The surface this nanobody covers is made of a helix, a short loop and an exposed β-strand, and it mixes charged side chains with hydrophobic ones. It belongs to the small subunit of acetolactate synthase from Bacillota, possibly a single domain of that protein.

Target sequence: MEKGRSLFRELLLVKVACDKTNRAAIREIVDIYRGKIISLSKTCMIVELTGASEKIDGFLDMLSCYDVLEVCRTGVTGISRDANTEVEDEE

Starting nanobody: QVQLQESGGGLVQPGGSLRLSCAASGFTFSILFERWYRQAPGEEREFVAFITIRSGKTNYADSVKGRFTISRDNGKNTLYLQMNSLKPEDTAVYFCVANANGSPASWGQGTQVTVSS

Numbering runs sequentially along each chain and follows no antibody scheme. All structures and binding outcomes here are computer predictions, not measurements.

At the start, the binder's CDR3 runs along the target strand (Leu69 to Arg73), and CDR2 faces the helix around target Asp61. CDR1 and the framework meet the region between them. Each variant is built on the incumbent, the best design so far, and compared with it. Changes always refer to the binder.

Q: How does A100Y+N101Q, in CDR3, compare with the starting design?

A: It is inferior by the score. Tyr100 only grazes target Val71, as alanine did. Gln101 keeps asparagine's hydrogen bond to the backbone of target Arg73 and adds contact with Cys72 and Arg73. The contacts do not explain the decline, and either change could be responsible.

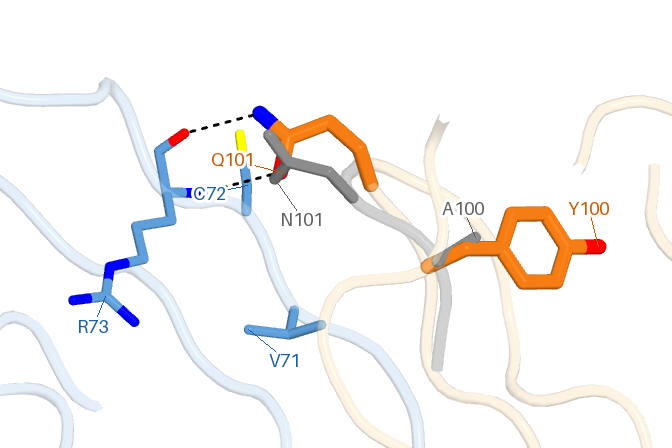
A100Y+N101Q near target Val71, Cys72 and Arg73, with old side chains gray, new ones orange and target residues blue. The close-ups each come from a single predicted structure, whose polar contacts are dashed; only those that persist from model to model count as bonds in the text.

Q: What happens with L32I+P104I, in CDR1 and CDR3?

A: The score is essentially unchanged. Ile32 retains leucine's contact with target Val71 and also reaches Arg73, while Ile104 rests against target Glu70 as proline did. Binder Phe50 gains contact with target Leu60. These hydrophobic swaps seem tolerated, but the incumbent stays.

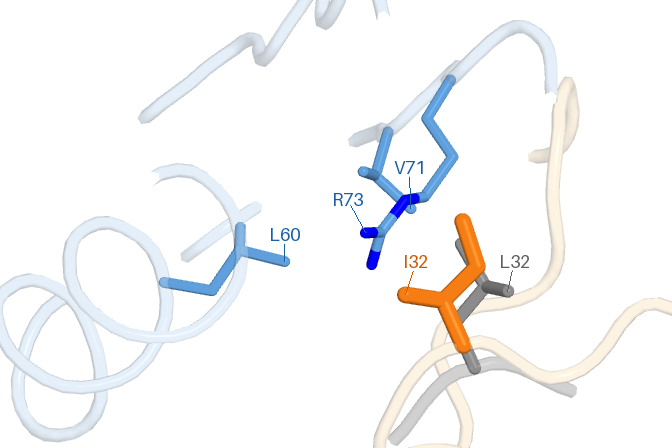
L32I with target Leu60, Val71 and Arg73.

Q: What does N101K do on its own?

A: By the score it is far inferior. Asn101 hydrogen-bonded to the backbone of target Arg73, whereas the lysine variant has no reliably predicted binding arrangement. A long, positive side chain beside an arginine is a plausible cause.

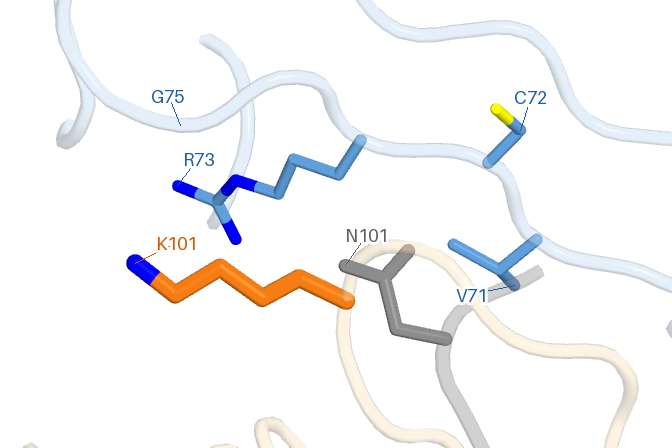
N101K with target Val71, Cys72, Arg73 and Gly75.

Q: How does S103F fare in CDR3?

A: It is level with the incumbent by the score and is not kept. Serine and phenylalanine both just brush target Leu69, Glu70 and Val71, suggesting that this side chain points mostly away from the strand.

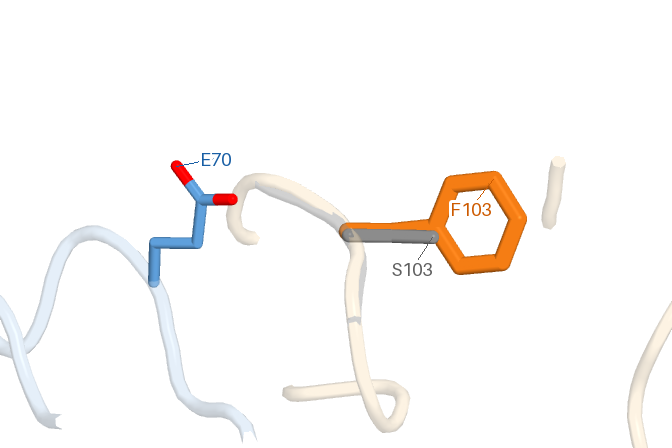
S103F beside target Glu70.

Q: What comes of K57R in CDR2?

A: This variant is superior by the score and becomes the incumbent. Like lysine, Arg57 lies against target Asp61 and forms a salt bridge with it. Binder Phe50 also picks up target Leu60, although that contact brought no gain with L32I+P104I. Arginine's broad, flat guanidinium group may simply pair better with the carboxylate.

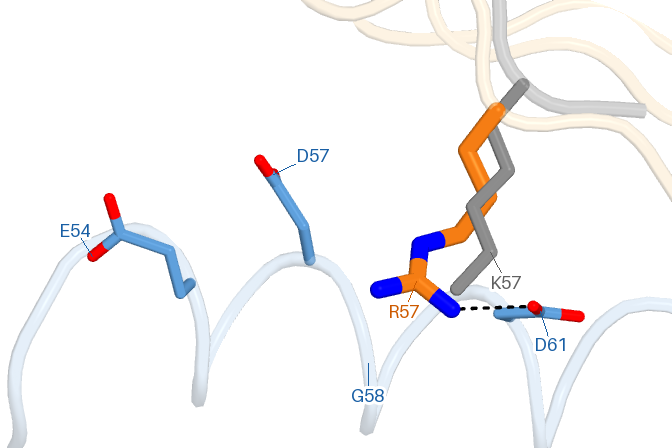
K57R with target Glu54, Asp57, Gly58 and Asp61.

Q: What is the effect of F50L, also in CDR2?

A: The result is far inferior by the score. Phe50 covered target Leu60, Asp61 and Ser64, but leucine reaches only Ser64. Binder Asn59 loses a hydrogen bond to Asp61, while binder Asn101 gains contact with target Cys72. The ring probably fills a space against the helix that leucine cannot.

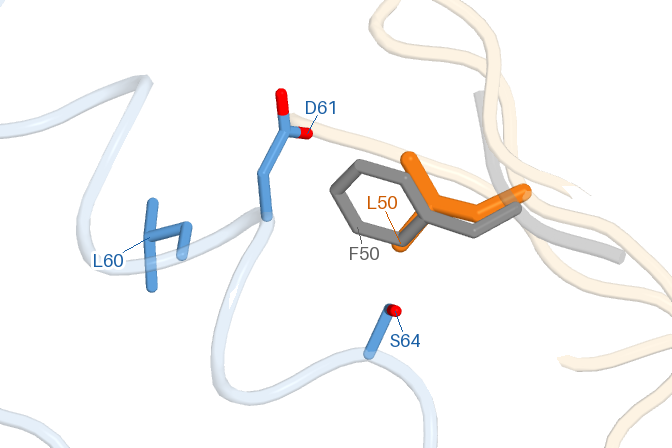
F50L facing target Leu60, Asp61 and Ser64.

Q: Where does R54S, in the same loop, leave the design?

A: The score hardly moves, and the incumbent stands. Neither arginine nor serine makes lasting contact with the target here, so there is apparently little to lose.

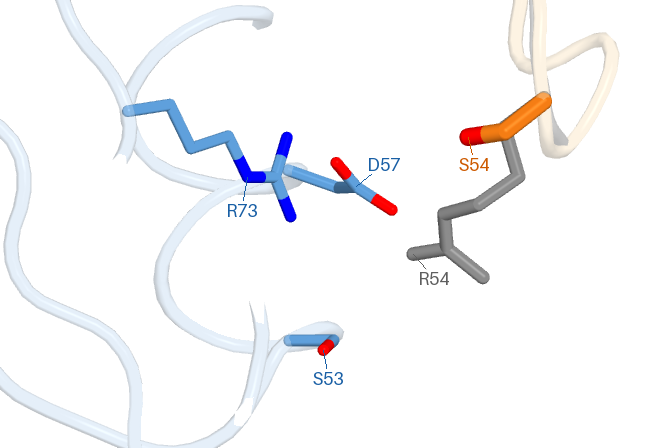
R54S with target Ser53, Asp57 and Arg73.

Q: How does N101R perform in CDR3?

A: It proves far inferior by the score. Asn101 touched target Arg73 and bonded to its backbone, but with arginine the complex has no dependable predicted pose. This echoes lysine and strengthens the inference that a long cation is unwelcome here.

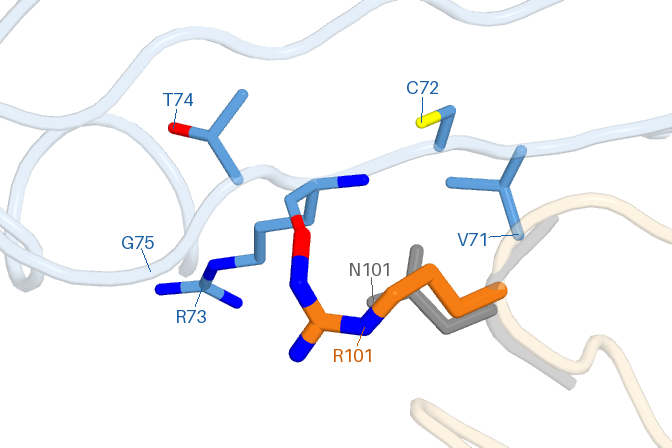
N101R beside the target stretch from Val71 to Gly75.

Q: And S103I, further along CDR3?

A: The variant ties with the incumbent by the score and is set aside. Isoleucine skims target Leu69, Glu70 and Val71 just as serine does. As with phenylalanine, the added hydrophobic bulk seems to find nothing to bury against.

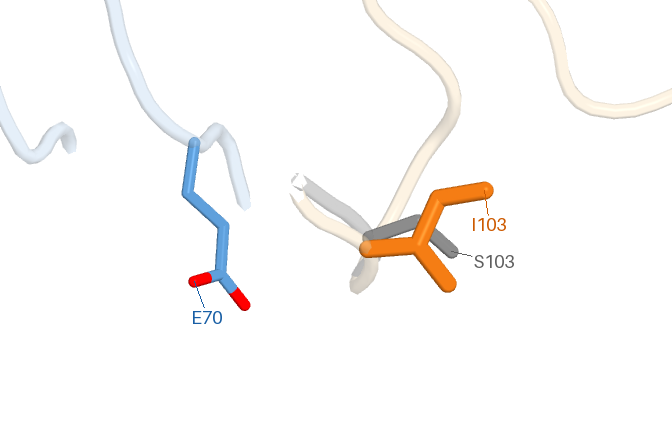
S103I near target Glu70.

Q: What follows from S55Y+N99L, in CDR2 and CDR3?

A: By the score, the pair is inferior by a wide margin. Tyr55 leans on target Asp57, which serine scarcely reached. Leu99 contacts target Val68 and Leu69 but cannot make asparagine's hydrogen bond to the Val68 backbone.

Elsewhere, binder Arg35 and Asn101 gain contact with target Val68 and Cys72, respectively. Binder Tyr37 and Asn59 lose their bonds to the target's Tyr66 backbone and Asp61, and Phe50 leaves Leu60. Depriving a backbone group of its polar partner may be costly, though neither change is isolated.

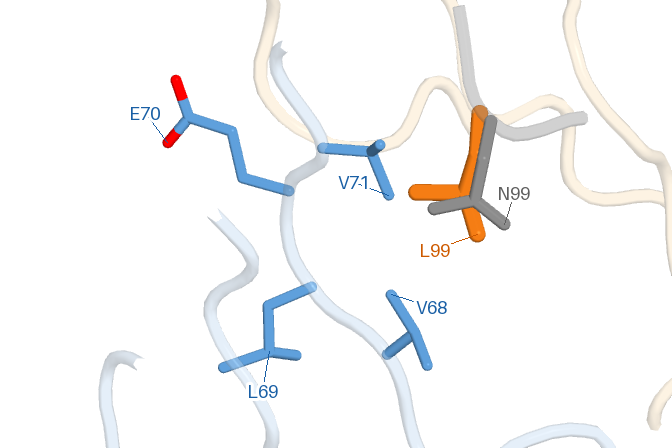
N99L with target Val68, Leu69, Glu70 and Val71.

Q: How does R57S+G102Y, spanning the same loops, turn out?

A: It comes out about even by the score and is not adopted. Ser57 gives up the salt bridge to target Asp61, while binder Asn59 loses its bond to Asp61 and Phe50 its contact with Leu60. Tyr102 preserves glycine's backbone pairing with target Val71 and adds contact with Cys72 and Arg73. A gain on the strand may offset a loss on the helix, but that remains an inference.

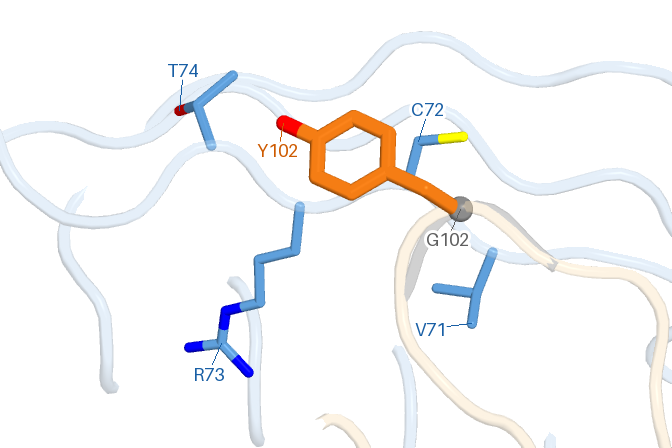
G102Y with target Val71, Cys72, Arg73 and Thr74.

Q: What does F50I do in CDR2?

A: It is inferior by the score. Like leucine, isoleucine keeps target Ser64 but loses Leu60 and Asp61. Binder Phe33 also slips off target Val68, and binder Arg57 and Asn59 lose their close fit and hydrogen bond, respectively, with Asp61. Hydrophobicity alone seems insufficient without the ring's size and shape.

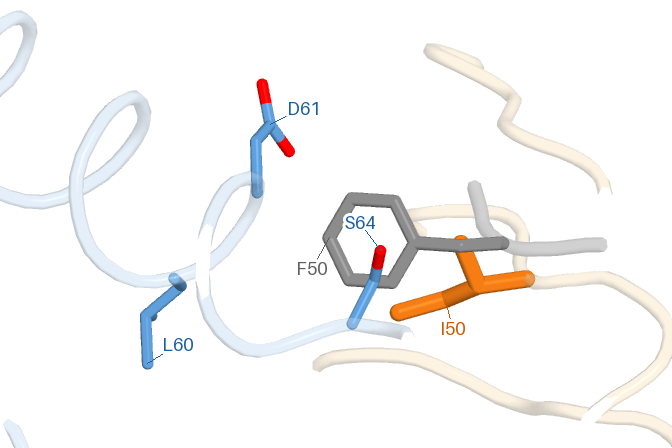
F50I facing target Leu60, Asp61 and Ser64.

Q: How does CDR3 respond to P104Q+A105F?

A: The score marks this variant as inferior. Gln104, like proline in the incumbent, has only glancing contact with target Leu69 and Glu70. Phe105 keeps alanine's backbone pairing with Leu69 and adds side-chain contact there.

Binder Tyr37 gains a bond to target Asp67, and binder Arg54 engages target Glu10 and Ser53, while binder Arg57 sits less closely against Asp61. These mostly added contacts do not account for the decline. Losing proline's rigidity is one possibility.

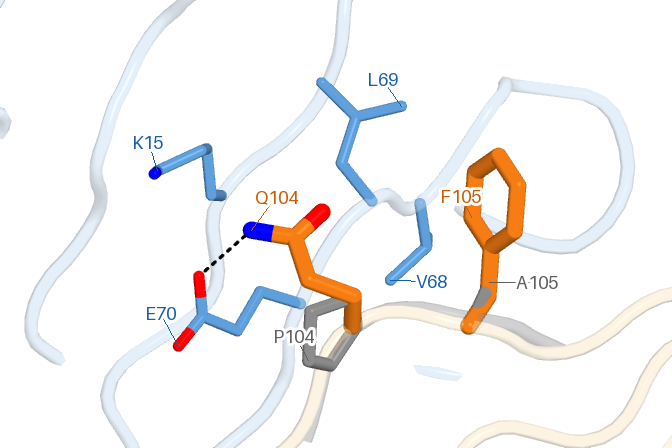
P104Q+A105F with target Lys15, Val68, Leu69 and Glu70.

Q: What about F29S in CDR1?

A: The score shows no real difference, so the incumbent remains. Neither side chain holds a contact with the target, which suggests that this position lies outside the interface.

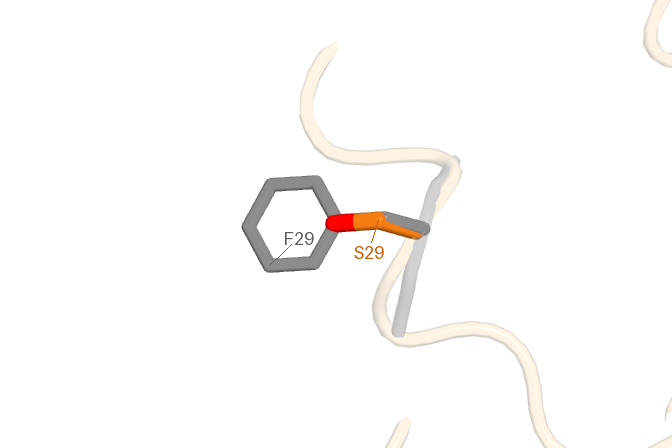
F29S, with no target residue close enough to be drawn.

Q: What results from A100P+S103D in CDR3?

A: Judged by the score, it is inferior. Pro100 grazes target Val71 as alanine did. Asp103 brushes target Glu70 and Val71 but loses serine's faint contact with Leu69. Such small shifts explain little. Proline may strain the loop, or aspartate may be repelled by Glu70.

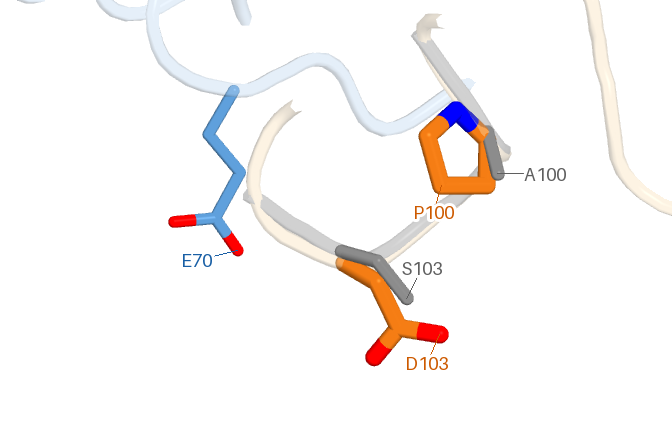
A100P+S103D near target Glu70.

Q: How does A105Y do in that loop?

A: By the score it is superior, and it takes over as the incumbent. Tyr105 retains the backbone pairing with target Leu69, spreads over Asp67, Val68 and Leu69, and hydrogen-bonds to Asp67. Binder Leu32 loses a contact with target Arg73.

A ring tipped with a hydroxyl appears to suit this partly hydrophobic, partly acidic patch. Phenylalanine lacked that bond, but it came with P104Q, so the comparison does not isolate the hydroxyl.

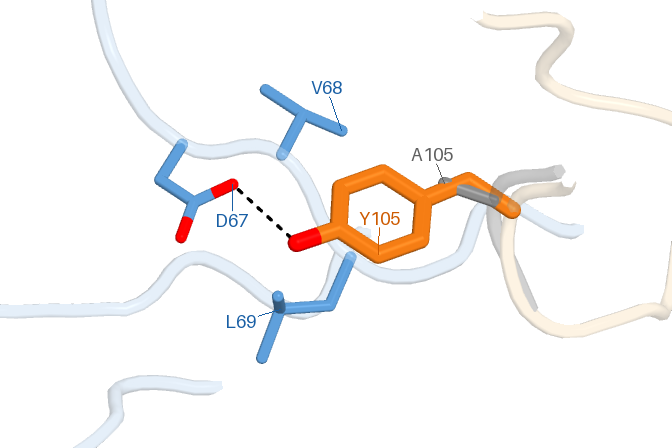
A105Y with target Asp67, Val68 and Leu69.

Q: What is the outcome of L32E+N101T, in CDR1 and CDR3?

A: The pair is inferior by the score. Glu32 keeps leucine's contact with target Val71 and adds a salt bridge to Arg73. Thr101 still bonds to the Arg73 backbone but loses asparagine's packing against that residue. Binder Arg54 gains a salt bridge to target Glu10, and binder Pro104 leaves target Glu70. A charge beside hydrophobic Val71, or threonine's poorer fit, may outweigh the new ion pairs.

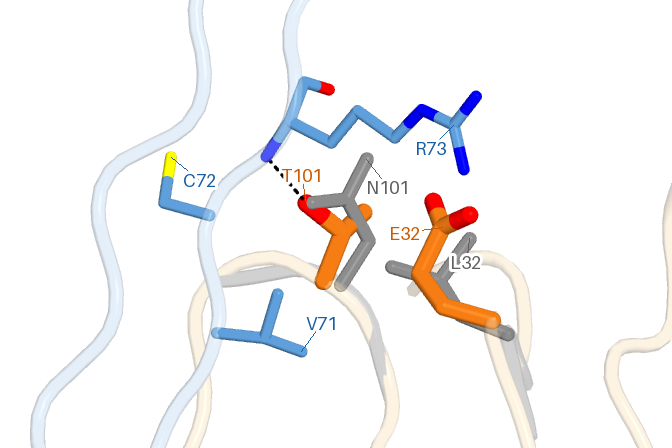
L32E+N101T with target Val71, Cys72 and Arg73.

Q: What does T52L+S55N bring to CDR2?

A: It is superior by the score and replaces the incumbent. Thr52 had no persistent contact, and Ser55 hardly reached target Asp57. Now Leu52 rests against that aspartate, Asn55 hydrogen-bonds to it, and binder Arg54 closes in on it too. Binder Tyr37 loses its bond to the backbone of target Tyr66. Engaging more of the helix probably explains the gain, with the credit belonging to the pair.

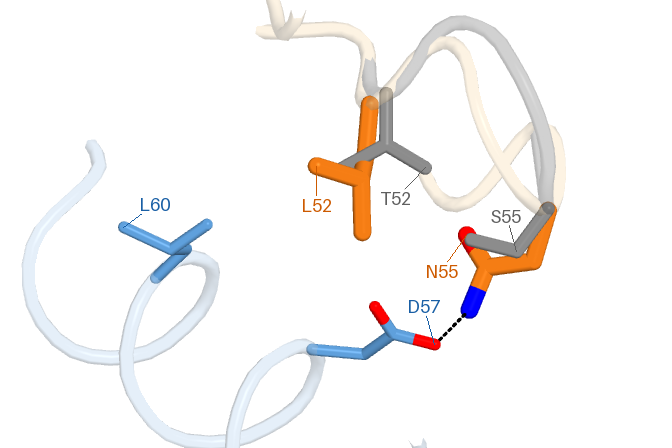
T52L+S55N with target Asp57 and Leu60.

Q: How does L52R fare beside the same helix?

A: This variant is inferior by the score. Arg52 touches target Asp57 as leucine did, bonds to its backbone and forms a salt bridge with Asp61. Binder Tyr37 regains its Tyr66 bond, and Leu32 touches target Arg73 again. However, binder Phe33, Phe50 and Arg54 lose their packing against target Leu60, Asp61 and Asp57, respectively. The long side chain may crowd its neighbors, and binder Arg57 already supplies a charge for Asp61.

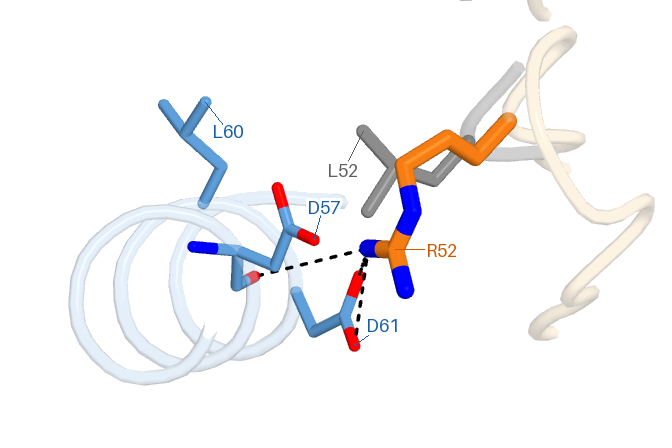
L52R with target Asp57, Leu60 and Asp61.

The best design overall carries T52L+S55N+K57R+A105Y. It is far superior to the start by the score, and its interface is predicted with confidence.

Final nanobody: QVQLQESGGGLVQPGGSLRLSCAASGFTFSILFERWYRQAPGEEREFVAFILIRNGRTNYADSVKGRFTISRDNGKNTLYLQMNSLKPEDTAVYFCVANANGSPYSWGQGTQVTVSS

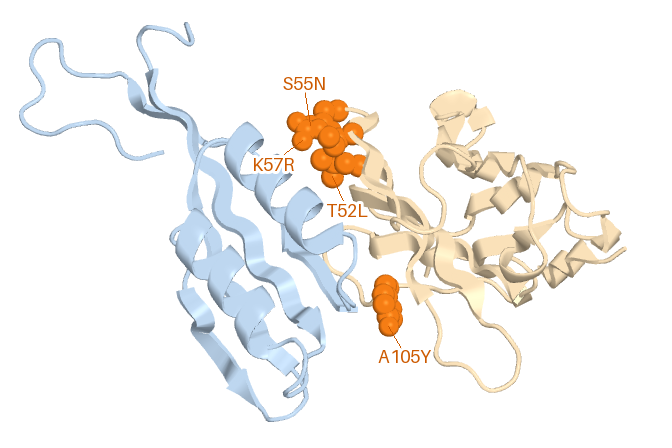
The whole final complex, with the target pale blue, the binder pale orange and the side chains that differ from the start as orange spheres.

Along the target's strand and loop, the predictions favor a binder that satisfies exposed backbone groups. Binder positions 102 and 105 pair their backbones with target Val71 and Leu69. The side chains of binder Arg35, Asn99 and Asn101 bond to the backbone at Tyr66, Val68 and Arg73. Tyrosine at 105 adds both packing and a bond to target Asp67.

In the middle, the predictions favor hydrophobic cover, with binder Leu32 and Phe33 over target Val71, Phe33 also over Leu60 and Val68, and Phe47 over Ser64 and Cys65. On the helix, they favor phenylalanine at 50, arginine at 57 with Asn59 for target Asp61, and Leu52 together with Asn55 for target Asp57. In this setting binder Arg54 also forms a salt bridge with Asp57, though it lies near the like charge of target Arg73.

The predictions disfavor lysine or arginine at 101, leucine or isoleucine at 50, and arginine at 52. Replacing Asn99 or Ala100 also looks risky, although those changes were tested only in pairs. Little is gained from serine at 29 or hydrophobic bulk at 103, and a new salt bridge is no guarantee of stronger predicted binding when neighboring contacts are lost.